The target was a DUF3567 domain-containing protein from unclassified Betaproteobacteria, or possibly a single domain of it. The site lay largely across its beta strands and extended onto nearby loops and helices.

Target sequence: MNVMYNSENYYVVEFLPGRRGIELVDKTMGRAGFLEGAVELKFRASMADLAAGEPSVESVDEFLGHYDALLTNSVAFH

Starting minibinder, 76 residues long: SKILELMIKIFLKGVKELGLKRPKDIFDAGDIAFEEVVKELGRTEDELYSDKRKLHYVVIKVADELSIDKGFILNV

A model of the two together, with the target as the first chain:
Amino acid sequence: MNVMYNSENYYVVEFLPGRRGIELVDKTMGRAGFLEGAVELKFRASMADLAAGEPSVESVDEFLGHYDALLTNSVAFH
Amino acid sequence: SKILELMIKIFLKGVKELGLKRPKDIFDAGDIAFEEVVKELGRTEDELYSDKRKLHYVVIKVADELSIDKGFILNV
Repeated sequence: MNVMYNSENYYVVEFLPGRRGIELVDKTMGRAGFLEGAVELKFRASMADLAAGEPSVESVDEFLGHYDALLTNSVAFH
Repeated sequence: SKILELMIKIFLKGVKELGLKRPKDIFDAGDIAFEEVVKELGRTEDELYSDKRKLHYVVIKVADELSIDKGFILNV
């Protein structure tokens, strides 16, 4: 797996080999979501567009916030 | 599951013995732990996919707790 993005608020990790899914983690809420299929492809395209521009923690974190409804898993393990 | 417990055991042992602090090294230790269990059990990666995801959550948590560098990283 490979770290695509890390900030104080989010972790974005891809599974290898490519297109095996993406884990998006909201560190603030302690929640995670697994992005696969069409959602993964759209997410990757959006992230590539951000990276091609002038990305900042503020702009990337704002974009990731649009995915908050998909983060249904608790990160806390017993 | 006992399979997940074995993966976690191998992962944590690797992190502790090697003193891993960098997120990349910690994630690599998670991959190694998964691959070792896949080979040991003679199972396919697809058969252990659910356990891989659960292991990955443990790996993320450990990487976040041990990492002192939370700087901007964008790798698309």

Each mutant was compared with the reference, meaning the best design up to that point. None of these binders was made or tested, so every structure and binding effect here is a prediction.

## Mutant 1: D31F

D31F replaced an aspartate in the binder's second helix, whose contacts were unknown because the starting design could not be reliably placed on the target. The modeling suggested that the change loosened binding. The mutant's placement was also uncertain, leaving no contacts to explain the result.

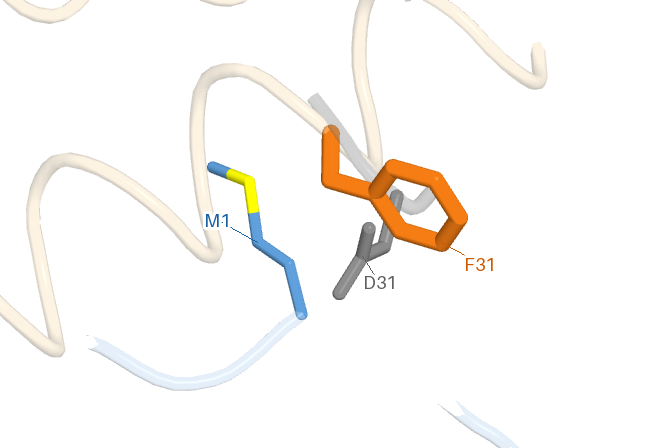
D31F near target M1, with the old side chain gray, the new one orange and target residues blue, as in all the close-ups. Only one of the repeated predictions is pictured each time, with dashes for its possible hydrogen bonds; the discussion ignores those that don't recur across predictions.

## Mutant 2: Y49F

Y49F removed the hydroxyl from a tyrosine in the binder's third helix, again with no known partners. This greatly helped predicted binding, and the mutant became the reference. The complex now took a definite shape, with F49 against target F15 and F34. That aromatic patch probably preferred a ring with no polar group to bury.

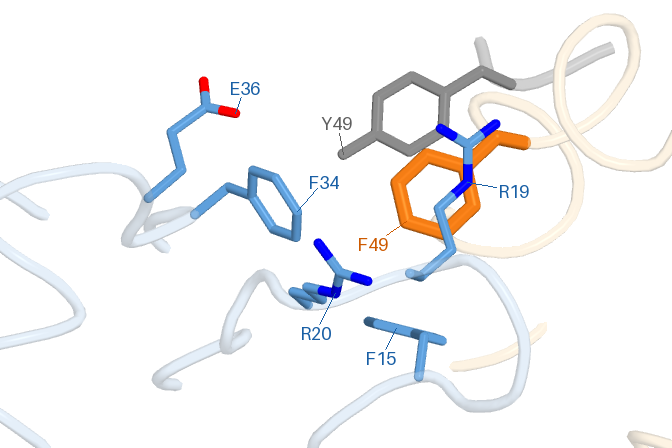
Y49F among target F15, R19, R20, F34 and E36.

## Mutant 3: Y57F

Y57F made the same change further along helix 3, where the tyrosine hydrogen-bonded to target E23 and touched A32 and V75. In the model, this mutant seemed to bind less strongly than the reference. The ring kept those neighbors but lost the hydrogen bond. Binder F72 also shifted away from target S56 and V57, so the hydroxyl may not have been the whole story.

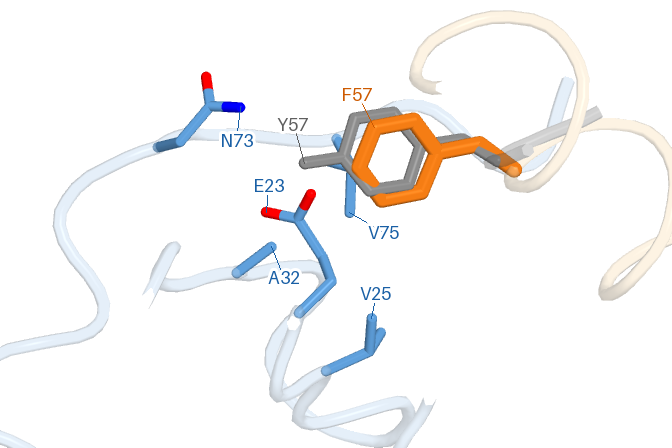
Y57F beside target E23, V25, A32, N73 and V75.

## Mutant 4: I73K

I73K put a positive charge in the binder's C-terminal loop, where isoleucine only grazed target M4, Y5 and N6. Predicted binding fell far behind that of the reference. The binder no longer had a reliable placement. Lysine may have unsettled the loop, though such faint contacts hardly explained so large a loss.

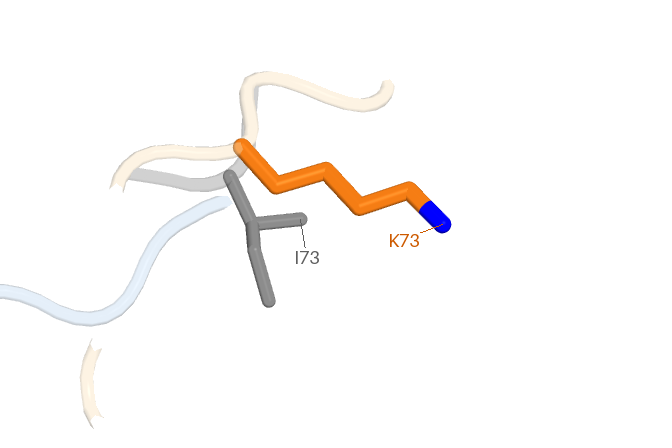
I73K, with no target residue near enough to show.

## Mutant 5: H56L

H56L replaced a helix 3 histidine lying against target M1, V13, F15 and E23. It produced a large gain in computed binding and joined Y49F in the reference. Leucine touched the same residues and probably suited their mostly nonpolar surface better. Nearby, binder Y57 gained a hydrogen bond to target N73, and binder I60 reached target V25.

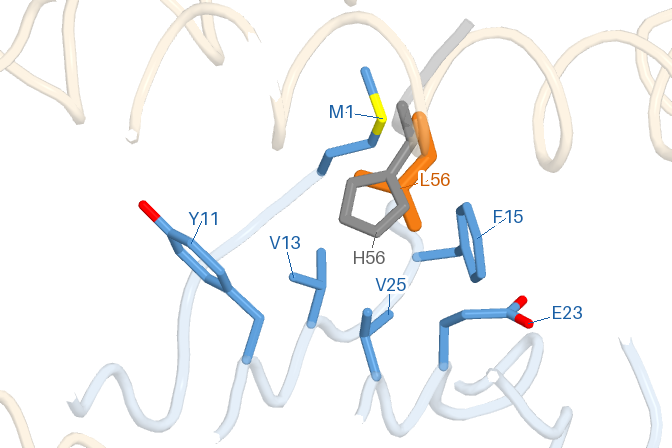
H56L surrounded by target M1, V13, F15 and E23.

## Mutant 6: I60N

I60N put a polar amide in helix 3, where isoleucine nestled against target Y11, V25 and F77. The modeled complex pointed to much looser binding. Asparagine hydrogen-bonded to target N6 and K27 and still touched Y11, but gave up V25 and F77. Other helix contacts went too, and the new bonds apparently could not repay the lost packing.

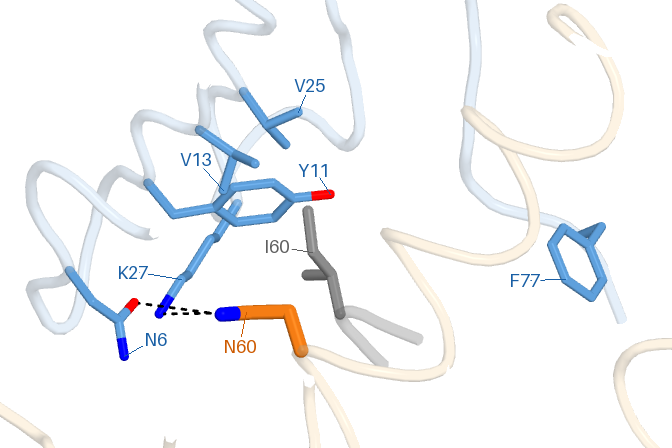
I60N with target N6, Y11, V25, K27 and F77.

## Mutant 7: P23E

P23E replaced a proline in binder helix 2 that had no lasting contact with the target. The change helped predicted binding and was carried forward with Y49F and H56L. Glutamate rested against target V3 and Y11 and hydrogen-bonded to N6 and Y11. Its length and carboxylate likely let it engage groups that proline could not.

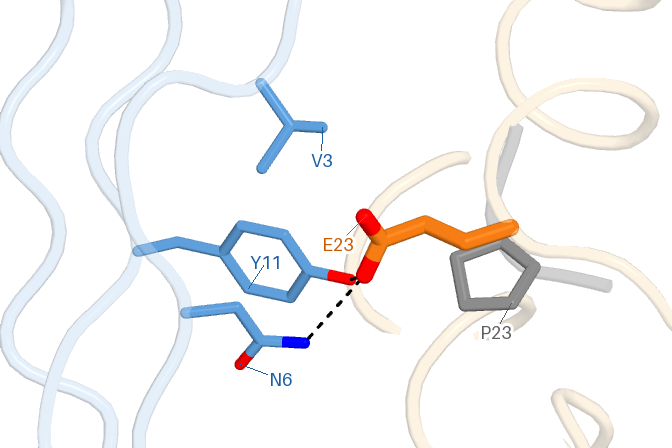
P23E facing target V3, N6 and Y11.

## Mutant 8: L74Y

L74Y enlarged a binder loop residue that sat among target Y5, A51 and P55. This mutant was predicted to bind far less strongly than the reference. Tyrosine left those partners for target M4, forming a backbone hydrogen bond there, while binder F72 lost target Y5 and P55. The ring was probably too bulky for leucine's niche and displaced the loop.

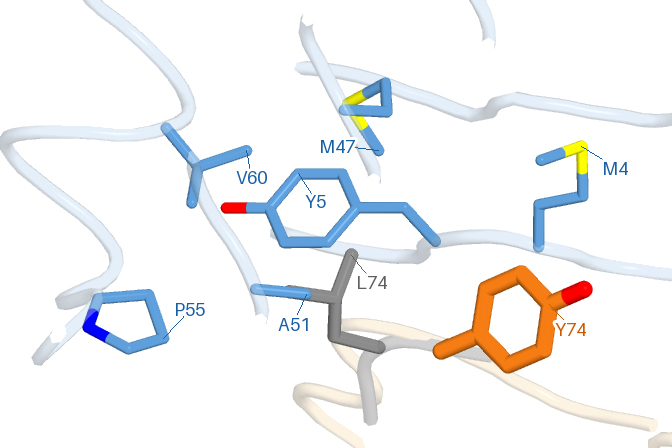
L74Y near target M4, Y5, A51 and P55.

## Mutant 9: E23S

E23S shortened the binder glutamate that engaged target V3, N6 and Y11. Computed binding trailed that of the reference by a wide margin. No dependable arrangement of the complex emerged, but serine was plausibly too short to make the same hydrogen bonds.

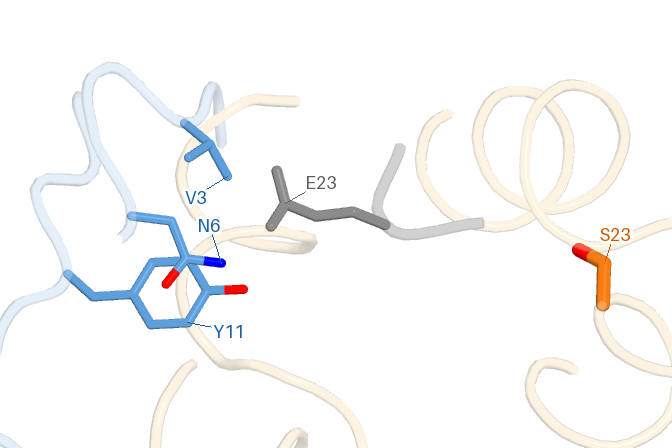
E23S overlaid on the reference's pose, with target V3, N6 and Y11.

## Mutant 10: D31I

D31I returned to the helix 2 aspartate, which in this reference touched target M1 and hydrogen-bonded to its backbone. The change caused a large loss in predicted binding. Isoleucine still touched M1 but could not accept the hydrogen bond, a likely cause of the drop. Binder I60 also lost contact with target V25.

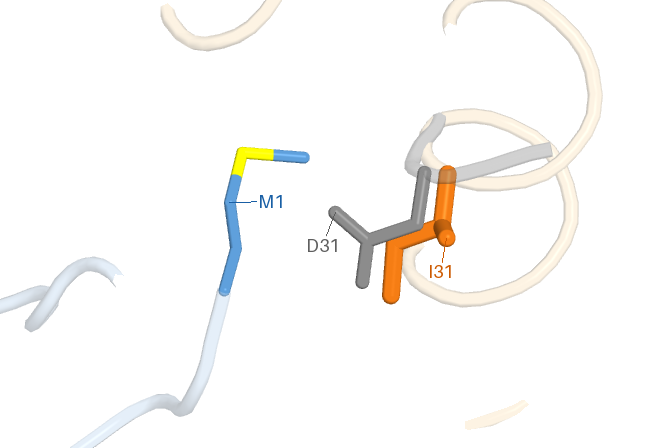
D31I next to target M1.

## Mutant 11: D31W

D31W put a large aromatic ring in place of the same aspartate, the partner of target M1. The model indicated much weaker binding. Tryptophan only brushed M1, and the salt bridge between binder D46 and target R20 disappeared. As with phenylalanine and isoleucine, hydrophobic bulk seemed a poor substitute for a small hydrogen-bond acceptor.

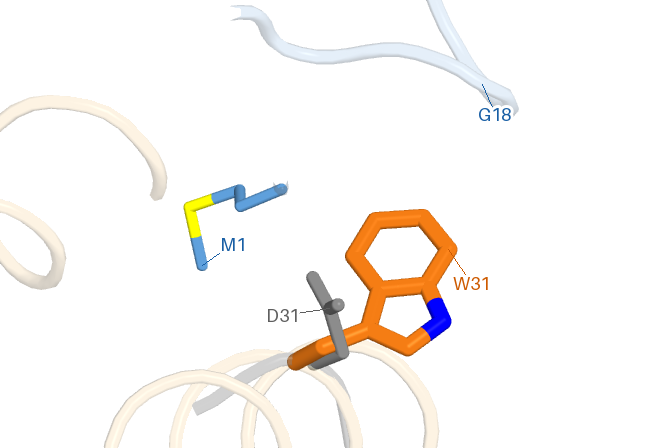
D31W near target M1 and G18.

## Mutant 12: F27L

F27L trimmed a helix 2 side chain that lay across target V3, Y11 and V13. This made little difference to predicted binding, and F27 stayed. Leucine touched target M1 and V3, while binder D64 traded packing against target K27 for contacts with N6 and Y11. The gains and losses may have roughly canceled.

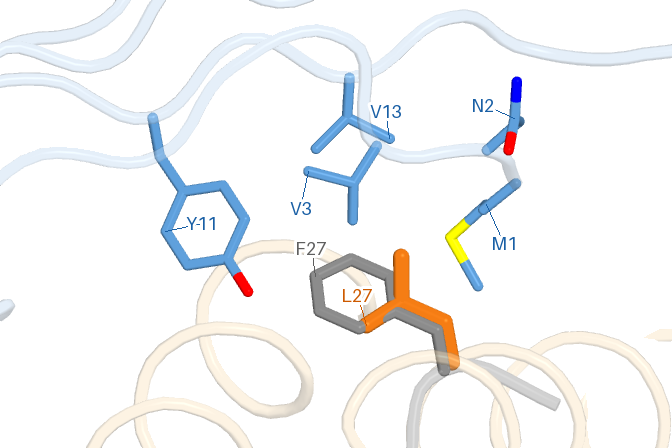
F27L among target M1, V3, Y11 and V13.

## Mutant 13: E45W

E45W replaced a helix 3 glutamate that had no consistent target partner. In the model, the mutant appeared to bind less strongly than the reference. Tryptophan reached target F15, G18 and R19, but target R20 lost both its salt bridge to binder D46 and its contact with binder F49. The added surface was probably worth less than what it displaced.

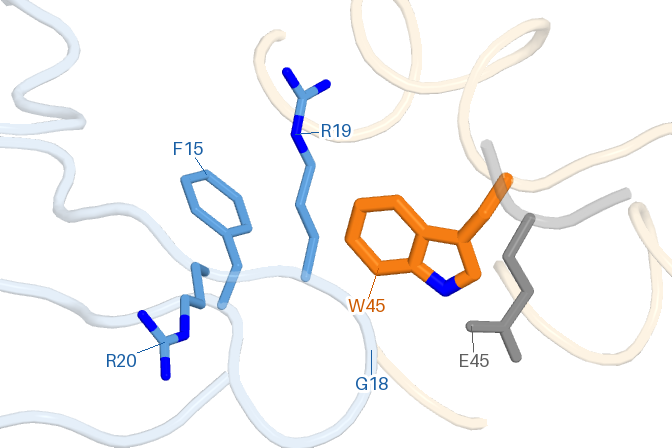
E45W beside target F15, G18, R19 and R20.

## Mutant 14: Y57F

Y57F came up again, now alongside H56L and P23E. Here the tyrosine hydrogen-bonded to target E23 and N73 and leaned on E23, V25, A32 and V75. Predicted binding resembled that of the reference, which was retained. Phenylalanine preserved the packing without the hydrogen bonds. The hydroxyl's value apparently depended on the rest of the binder, though the contacts did not clearly show why.

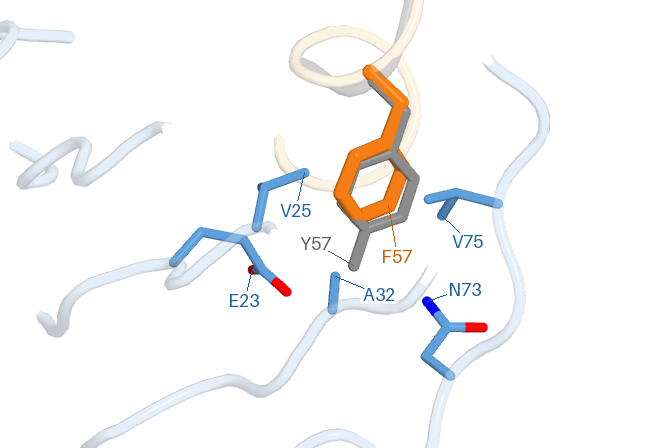
Y57F in the updated reference, with target E23, V25, A32, N73 and V75.

## Mutant 15: Y57P

Y57P removed that tyrosine's ring as well as the hydroxyl that bonded to target E23 and N73. It produced a steep loss in computed binding. Proline made only glancing contact with target V75, and binder R53 lost its salt bridge to target E23. The missing ring likely mattered, and proline may also have distorted the helix.

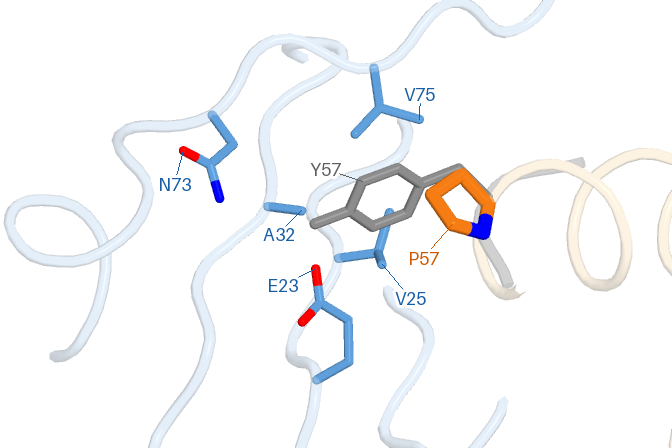
Y57P opposite target E23, V25, A32, N73 and V75.

## Mutant 16: G30V

G30V added a branched side chain in helix 2, where glycine scarcely met target M1. The modeled complex suggested looser binding. Valine pressed against M1, but binder D46 and F49 lost target R20, and binder L56 lost target V13. The extra bulk may have nudged the helices out of position.

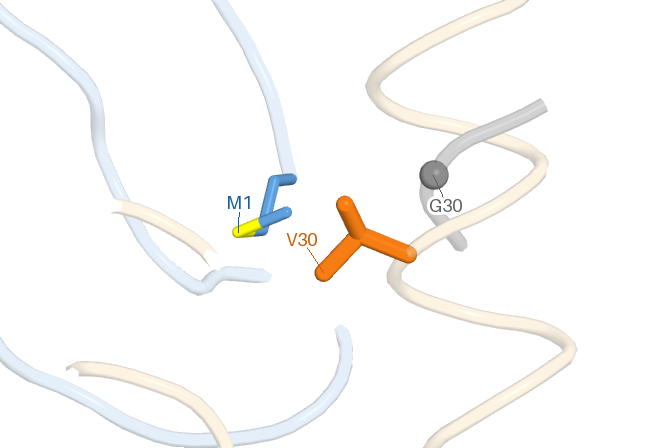
G30V alongside target M1.

## What the predictions favored

The best design overall was mutant 7, which combined Y49F, H56L and P23E and was predicted to bind far better than the start, with a confidently modeled interface.

Final sequence: SKILELMIKIFLKGVKELGLKREKDIFDAGDIAFEEVVKELGRTEDELFSDKRKLLYVVIKVADELSIDKGFILNV

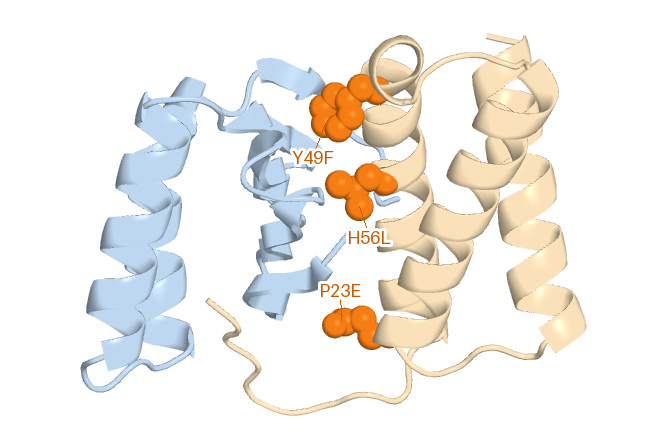
The whole final complex, with the target pale blue, the binder pale orange and side chains that differ from the start as orange spheres.

The predictions favored a largely hydrophobic face on binder helix 3: phenylalanine at 49 against target F15 and F34, leucine at 56 against V13 and F15, an aromatic ring at 57 against V25, A32 and V75, and isoleucine at 60 against Y11, V25 and F77. In the binder's loop, nonpolar F72, L74 and V76 covered a second patch around target Y5, A51 and P55. On helix 2, position 27 accepted either phenylalanine or leucine.

Polar side chains were favored where they had specific partners: glutamate at binder position 23 for target N6 and Y11, and aspartate at 31 for the backbone of target M1. Binder D46, R53 and D64 formed salt bridges with target R20, E23 and K27, respectively, although none was varied directly.

The changes to avoid, by these predictions, were hydrophobic bulk at binder positions 30, 31 and 45, proline at 57, a polar amide at 60, lysine at 73 and a large ring at 74. New contacts tended to help only when the existing hydrophobic packing and salt bridges survived.